The binder covers a broad face of a VOC family protein from Pseudomonadota, made mostly of strands and bordered by loops. It is an 83-residue helical minibinder whose third helix lies across those strands.

Target sequence: MIAEFEKVVVDVPDLERGLEFWGKLTGLEPGYVDPAGKFMGLGRKTTDGDVNSVILLQHVDHMGSGGSTHIDLKVKDVEAAIPKIEAMGGKLKKTPAFYPDQQSALLEWAVMQDPWGTPFCIIRSPV

Starting binder: SYRAALRDLRRLMQEAASPADVHRRFLELRARLRREGASPALLARLREKFQHLVSHFAAVAWDEAGFGPGGPNSPEAERRRRQ

Backbone model:
Amino acid sequence: MIAEFEKVVVDVPDLERGLEFWGKLTGLEPGYVDPAGKFMGLGRKTTDGDVNSVILLQHVDHMGSGGSTHIDLKVKDVEAAIPKIEAMGGKLKKTPAFYPDQQSALLEWAVMQDPWGTPFCIIRSPV
Amino acid sequence: SYRAALRDLRRLMQEAASPADVHRRFLELRARLRREGASPALLARLREKFQHLVSHFAAVAWDEAGFGPGGPNSPEAERRRRQ
């Protein structure tokens, strides 16, 4: 196994309506709420009463012909994962970077594509 | 207890002024819990939850890099270049 599934990010024009749709459709519960109001996480309650996100709803101001969806995958080492994914027919689309910066890095991340051009994110937390 | 530590973690996520402040506050929380005698198992469990919570910032990074709707690296923009 090269990467572990983390979550699916789904764009919505309205977080409350998105929660209603995806919550009713899936039975997932709200857990994470971004302080700035940009995101809402949906997941299953753990034995401790906490909710780990499986779907992350992201507010976007406009959707065009439809919102985008992408997958986040957790890896142990971003740099080591890239050549392994490329050997399987993937492609590096965005070189690794730290977020928000290297000194205060919460994440190291890169963007890959599958063999047909579908982008996805690989992430590691250095903390 | 893990439940108390989780409550403190959720509070720092809500109260932090910036992603850099989230980083600083987590390190402080972890150091405090170590001084209070938190078990390695508790600290590992808290770290795993923290890693999950901060993974949400990947969506911010994704958008800033232009992969979101209307961005230069969106699927729509890529299709236009392939024409």

All structures and binding effects described here come from computation, not measurement. Each candidate is compared with the parent, the best design at that point. Changed residues belong to the binder, and their partners to the target unless stated otherwise.

The first candidate changes Lys49 to Arg and Asp63 to Asn, both in helix 3. Lys49 forms a salt bridge with Asp50 and hydrogen-bonds to Asn52 and the Val51 backbone; Asp63 only grazes Lys38 and Gln58. Predicted affinity improves over the parent. Arg49 preserves the lysine's contacts, while Asn63 hydrogen-bonds to Gln58. Either change may contribute, and both are carried forward.

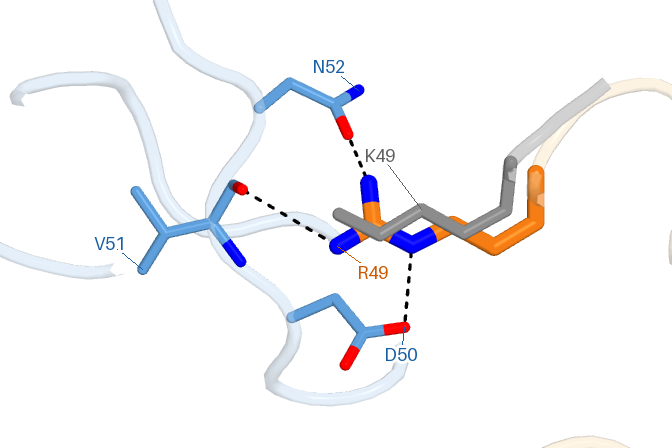
Lys49 to Arg beside target Asp50, Val51 and Asn52, with the old side chain gray, the new orange and the target blue. The close-ups each come from a single predicted structure, whose polar contacts are dashed; the text goes by what most predictions agree on, which may be fewer bonds.

Next come Tyr2 to Glu and Phe67 to Lys. Tyr2, in helix 1, brushes Asp48; Phe67, in the loop after helix 3, rests against Lys93, Lys94 and Val111. Modelled engagement of the target wanes sharply. Neither replacement holds a steady contact, plausibly because each brings like charges together and the phenyl ring's packing is lost.

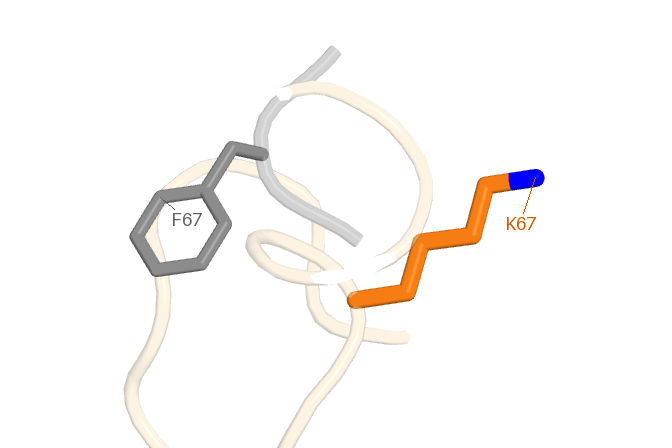
Phe67 to Lys, with the old binder overlaid on the new pose and no target residue near enough to draw.

In helix 2, Pro19 to Leu accompanies His23 to Arg. Pro19 touches Tyr99 and Pro100, and His23 lies along Ser104, Ala105 and Leu106. For this variant, predicted binding improves. Leu19 additionally reaches Leu106, while Arg23 meets Ser104 and Val127 and hydrogen-bonds to the Ala105 backbone. Longer side chains seem to suit this loop. Binder Met13 and Gln14 also gain contacts with Tyr32 and Val33, respectively. This candidate becomes the parent.

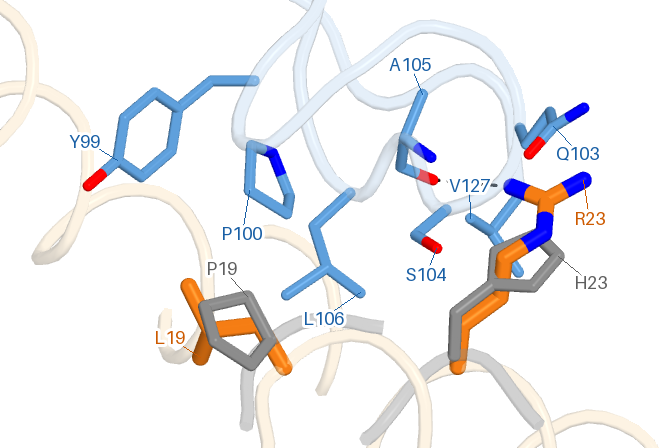
Pro19 to Leu and His23 to Arg near target Tyr99, Pro100, Ala105 and Leu106.

Leu19 to Ile is paired with Val60 to Ala. Leu19 contacts Tyr99, Pro100 and Leu106; Val60, in helix 3, contacts Lys38 and Phe39. The prediction is a much worse binder. Ile19 misses Leu106, and Ala60 only skims Phe39 and Tyr99. Earlier branching and a shorter side chain probably loosen both sites.

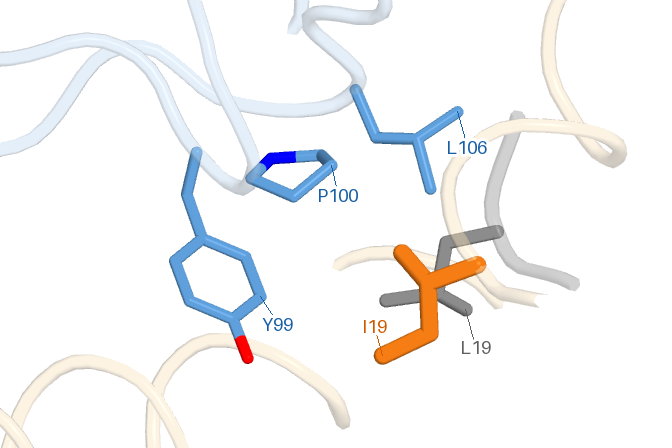
Leu19 to Ile near target Tyr99, Pro100 and Leu106.

Another candidate changes Arg23, which bonds to the Ala105 backbone, to Met, and Ala61, which sits against Tyr99 and Trp109, to Val. Predicted affinity falls far below the parent's. Met23 touches Leu106, Pro126 and Val127 but cannot donate that hydrogen bond. Val61 keeps the same aromatic neighbors and may crowd them.

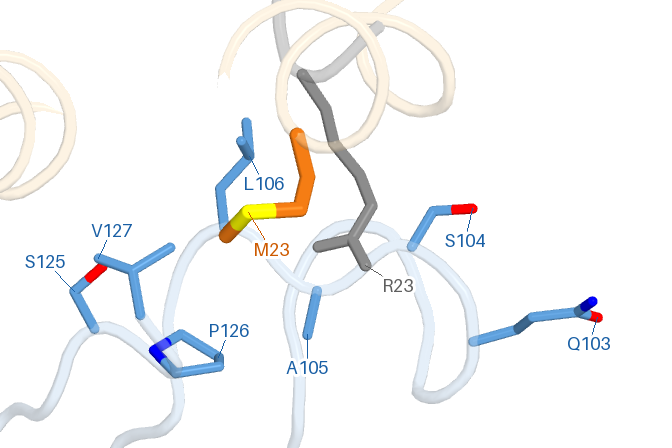
Arg23 to Met near target Ala105, Leu106, Pro126 and Val127.

Met13 to Leu and Val60 to Leu alter residues that touch Tyr32 and the Lys38/Phe39 pair, respectively. Computed engagement weakens. Leu13 only grazes Tyr32 and Pro35, perhaps lacking methionine's reach. Leu60 adds Tyr99, but the backbone hydrogen bond from this position to Gln58 disappears.

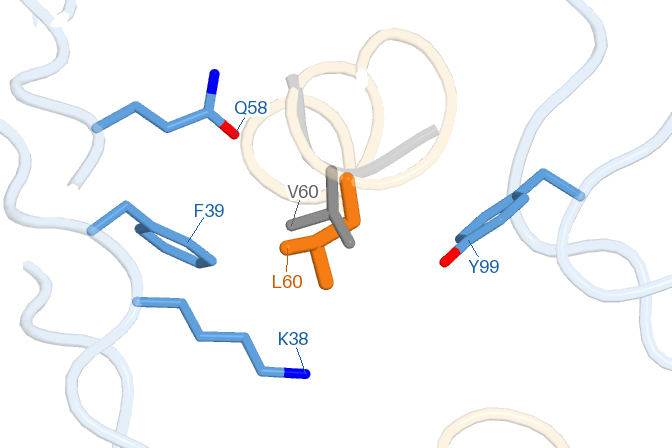
Val60 to Leu near target Lys38, Phe39, Gln58 and Tyr99.

Pro69 to Leu comes with Glu76 to Leu. Pro69 nestles against target Asp11, Val60 and Ser68, whereas Glu76, in helix 4, hardly meets Gly64. For this variant, binding is expected to deteriorate. Leu69 shifts toward Met63 and nearby glycines, and Leu76 finds no steady partner. Proline's compact ring may fit the original site better.

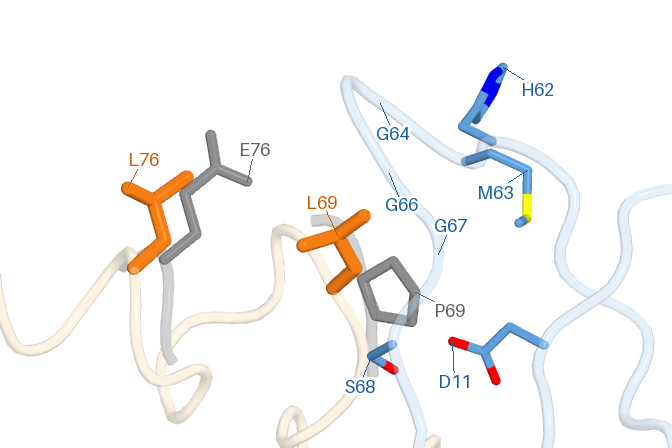
Pro69 to Leu and Glu76 to Leu near target Asp11, Met63, Gly64 and Ser68.

Arg10 to His and His56 to Ile follow. Arg10 pairs with Asp50; His56 lies among Lys7, Tyr32, Phe39 and Leu56 and hydrogen-bonds to Ser53. The result is a far poorer predicted binder. His10 scarcely reaches Asp50, and Ile56 keeps the hydrophobic neighbors but loses Lys7 and Ser53. The missing polar interactions are a likely cause.

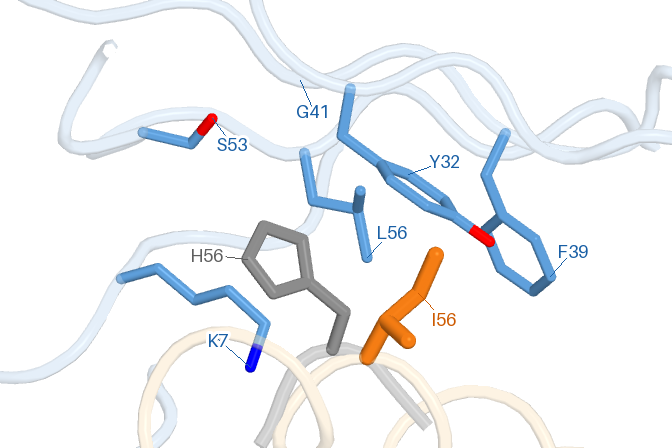
His56 to Ile near target Lys7, Tyr32, Phe39 and Ser53.

Within helix 3, Phe57 changes to Lys and Ala65 to His. Phe57 touches Tyr32, Phe39 and Tyr99, and Ala65 touches Lys94 and Trp109. Predicted affinity declines steeply. Lys57 forms a salt bridge with Asp34 but leaves Tyr32 and Phe39, probably a poor exchange for aromatic packing. His65 retains alanine's partners, though possibly with too much bulk.

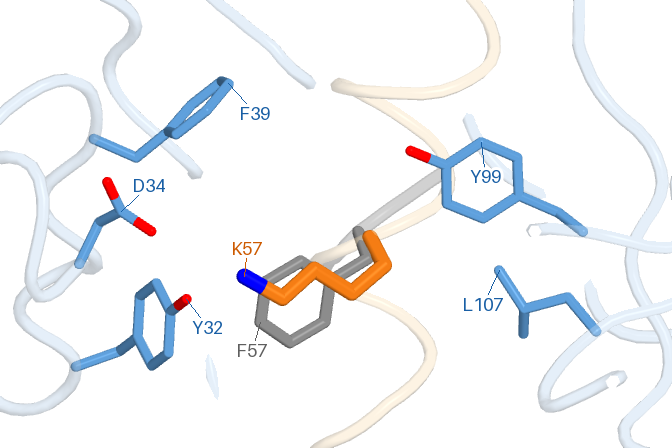
Phe57 to Lys near target Tyr32, Asp34, Phe39 and Tyr99.

Leu19, against the Tyr99 to Leu106 loop, changes to Val, while Ser55, hydrogen-bonded to Glu6 and Lys7, changes to Lys. Modelled engagement wanes. Val19 retains only Pro100. Lys55 extends to Lys74, Ile123 and Arg124, where nearby positive charges may offset the added contact.

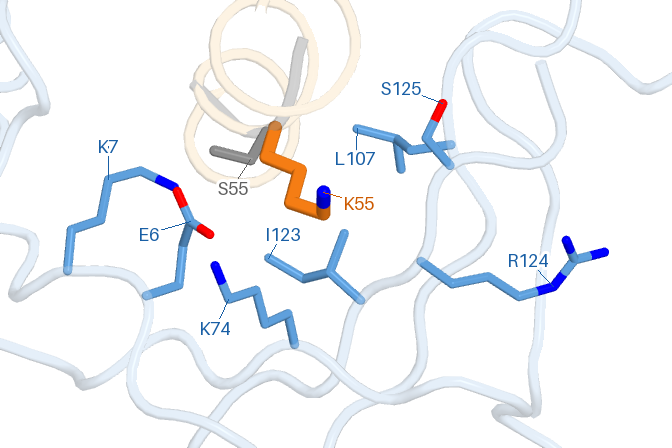
Ser55 to Lys near target Glu6, Lys7, Lys74 and Arg124.

Arg45 to Ala and Leu53 to Met change helix 3 residues that pair with Asp48 and lean on Tyr32, respectively. For this variant, predicted binding deteriorates greatly. Ala45 has no stable contact, and Met53 leaves Tyr32 and merely brushes Asp50. Losing the salt bridge, the hydrophobic contact or both could be responsible.

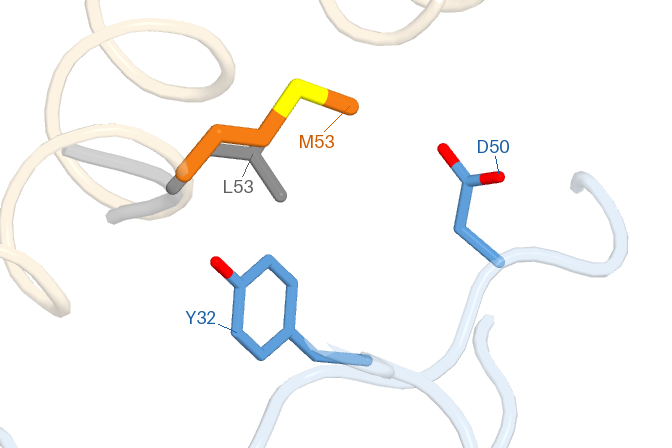
Leu53 to Met near target Tyr32 and Asp50.

Met13 to Ile is combined with Glu64 to Phe. Met13 touches Tyr32, and Glu64 hydrogen-bonds to Tyr99. This is predicted to be a much weaker binder. Ile13, like leucine earlier, hardly reaches Tyr32. Phe64 makes no lasting contact, suggesting that this position serves Tyr99 better as a hydrogen-bond acceptor than as a ring.

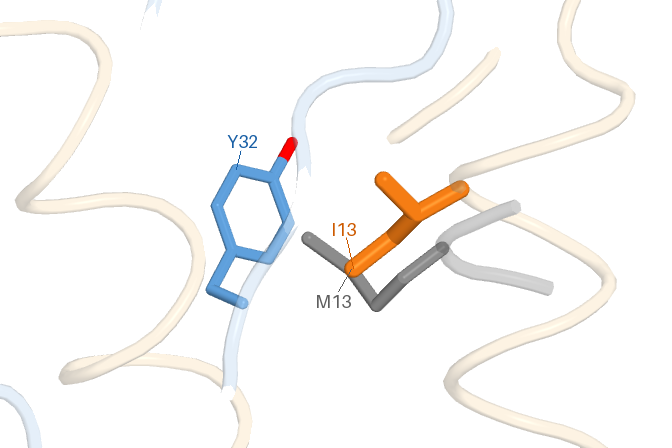
Met13 to Ile near target Tyr32.

Arg49 to His and Pro69 to Ser replace the salt-bridge partner of Asp50 and the ring beside target Asp11, Val60 and Ser68. Computed affinity declines from the parent. His49 hydrogen-bonds to Asp50 and Asn52 but loses the salt bridge and the Val51 bond. Ser69 gains hydrogen bonds to Asp11 and Gly64, which apparently do not compensate.

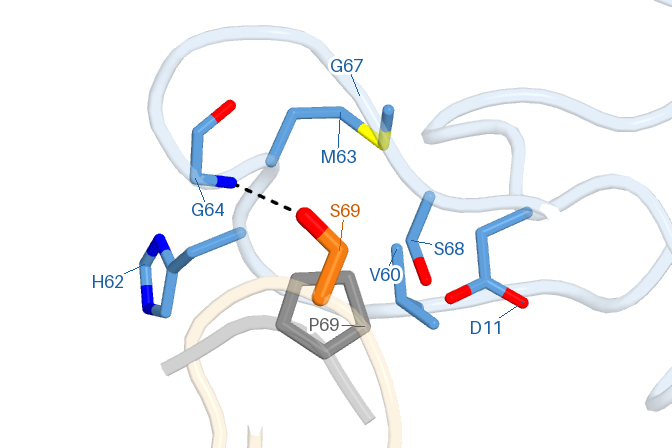
Pro69 to Ser near target Asp11, Val60, Gly64 and Ser68.

Leu6, resting against Asp50, changes to Asp, and Leu27, against Val127, changes to Ile. Predicted engagement diminishes. Ile27 still touches Val127, whereas Asp6 places a negative charge beside Asp50. Repulsion is the more evident explanation, although neither change is tested alone.

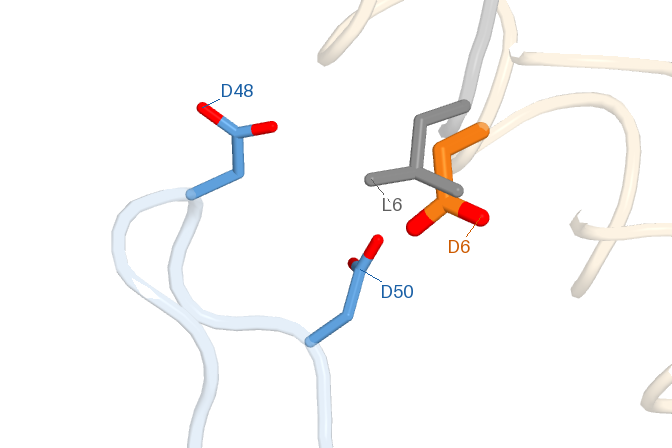
Leu6 to Asp near target Asp48 and Asp50.

His56 to Phe joins Phe67 to Glu. His56 hydrogen-bonds to Ser53 amid Tyr32 and Phe39; Phe67 covers Lys94 and Val111. For this variant, binding is expected to deteriorate markedly. Phe56 touches more of the pocket but, like isoleucine, cannot make the hydrogen bond. Glu67 forms a salt bridge with Lys93 and leaves Lys94. The new contacts seem not to replace the polar ring at 56 or the hydrophobic one at 67.

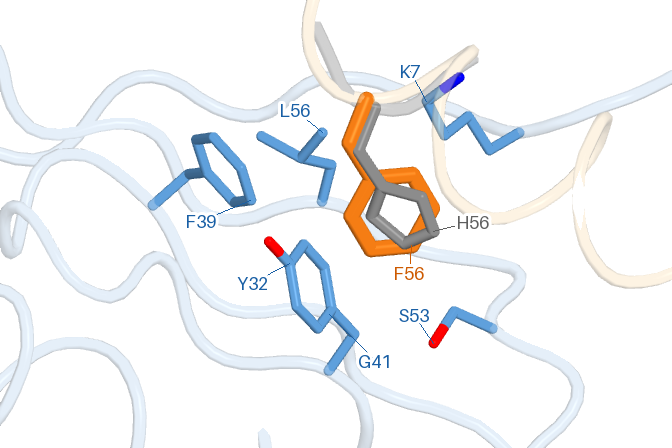
His56 to Phe near target Tyr32, Phe39, Gly41 and Ser53.

Arg3 to Glu and Arg49 to Tyr replace residues that form salt bridges with Asp48 and Asp50, respectively. The modelled outcome is a far worse binder. Glu3 has no steady partner, and Tyr49 touches Asp50 without any of arginine's polar bonds. This acidic stretch appears to need positive charge opposite it.

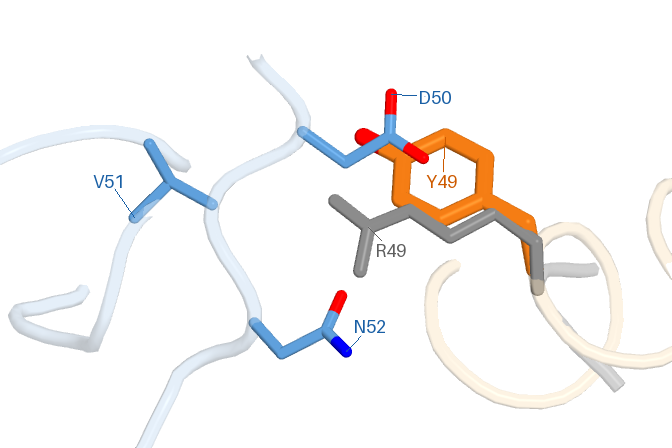
Arg49 to Tyr near target Asp50, Val51 and Asn52.

Trp62 to Tyr is tested with Glu78 to Leu. Trp62, in helix 3, spans His70, Val111, Pro119, Phe120 and Cys121; Glu78 pairs with Lys93. Predicted affinity drops below the parent's. Tyr62 loses Pro119 and Phe120, probably underfilling the pocket, and Leu78 touches Lys93 without a salt bridge.

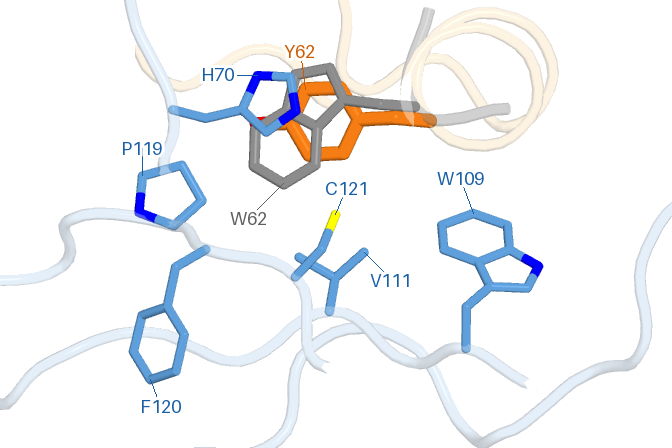
Trp62 to Tyr near target His70, Val111, Pro119 and Phe120.

Val54 to Glu and Ser55 to Ala alter the middle of helix 3, where Val54 meets Leu106 and Leu107 and Ser55 bonds to Glu6 and Lys7. Computed engagement falls sharply. No reliable bound arrangement emerges, so new contacts cannot be assigned. Putting a charge against leucines while removing a bonding hydroxyl is a plausible cause.

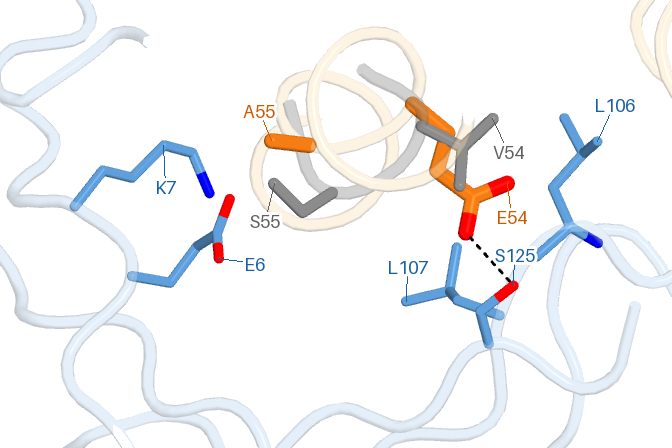
Val54 to Glu and Ser55 to Ala near target Glu6, Lys7, Leu106 and Leu107.

Leu19 reverts to Pro alongside Trp62 to Tyr, changing the residues that reach Leu106 and the Pro119/Phe120 pocket. For this variant, predicted binding deteriorates greatly. Both contacts disappear. The decline exceeds that of the earlier Tyr62 candidate, consistent with a role for Leu19, although that candidate also differs at position 78.

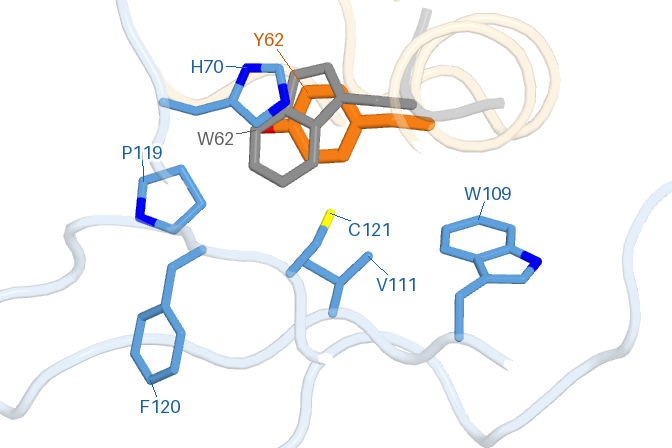
Trp62 to Tyr near target Val111, Pro119, Phe120 and Cys121.

The best design overall is the third candidate, carrying Pro19 to Leu, His23 to Arg, Lys49 to Arg and Asp63 to Asn. It is predicted to bind far better than the start, with a confidently modelled interface.

Final binder: SYRAALRDLRRLMQEAASLADVRRRFLELRARLRREGASPALLARLRERFQHLVSHFAAVAWNEAGFGPGGPNSPEAERRRRQ

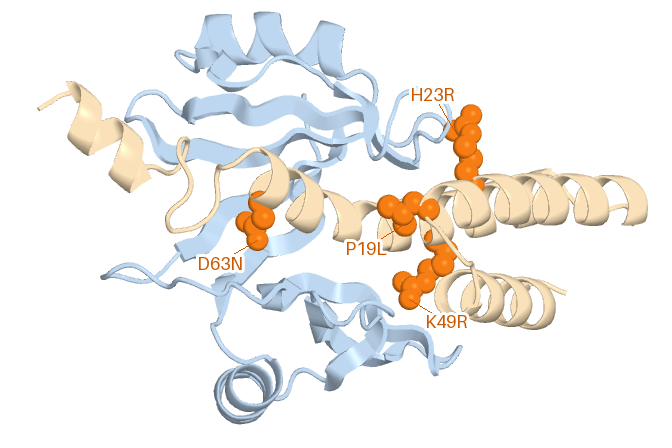
The final complex, with the target pale blue, the binder pale orange and side chains differing from the start as orange spheres.

Because the changes come in pairs, individual preferences remain inferences. The predictions favor a third helix that anchors hydrophobic side chains on the target: tryptophan at binder position 62 for the Pro119/Phe120 pocket, phenylalanine at 57 for Tyr32 and Phe39, and valine at 54 and 60, with small alanines at 61 and 65. Polar contacts belong among them, from Ser55, His56, Asn63 and Glu64 to target Glu6, Ser53, Gln58 and Tyr99, respectively.

Around that helix, the predictions favor binder arginines at 3, 10, 45 and 49 facing target Asp48 and Asp50, leucine at 19 to reach Leu106, and arginine at 23 for the Ala105 backbone. Methionine at 13 suits Tyr32, while Phe67 and Pro69 hold the binder's loop against the target. They disfavor acids near the target's aspartates, charges in place of hydrophobic anchors, shorter side chains that lose their reach, and extra packing gained at the cost of an existing hydrogen bond.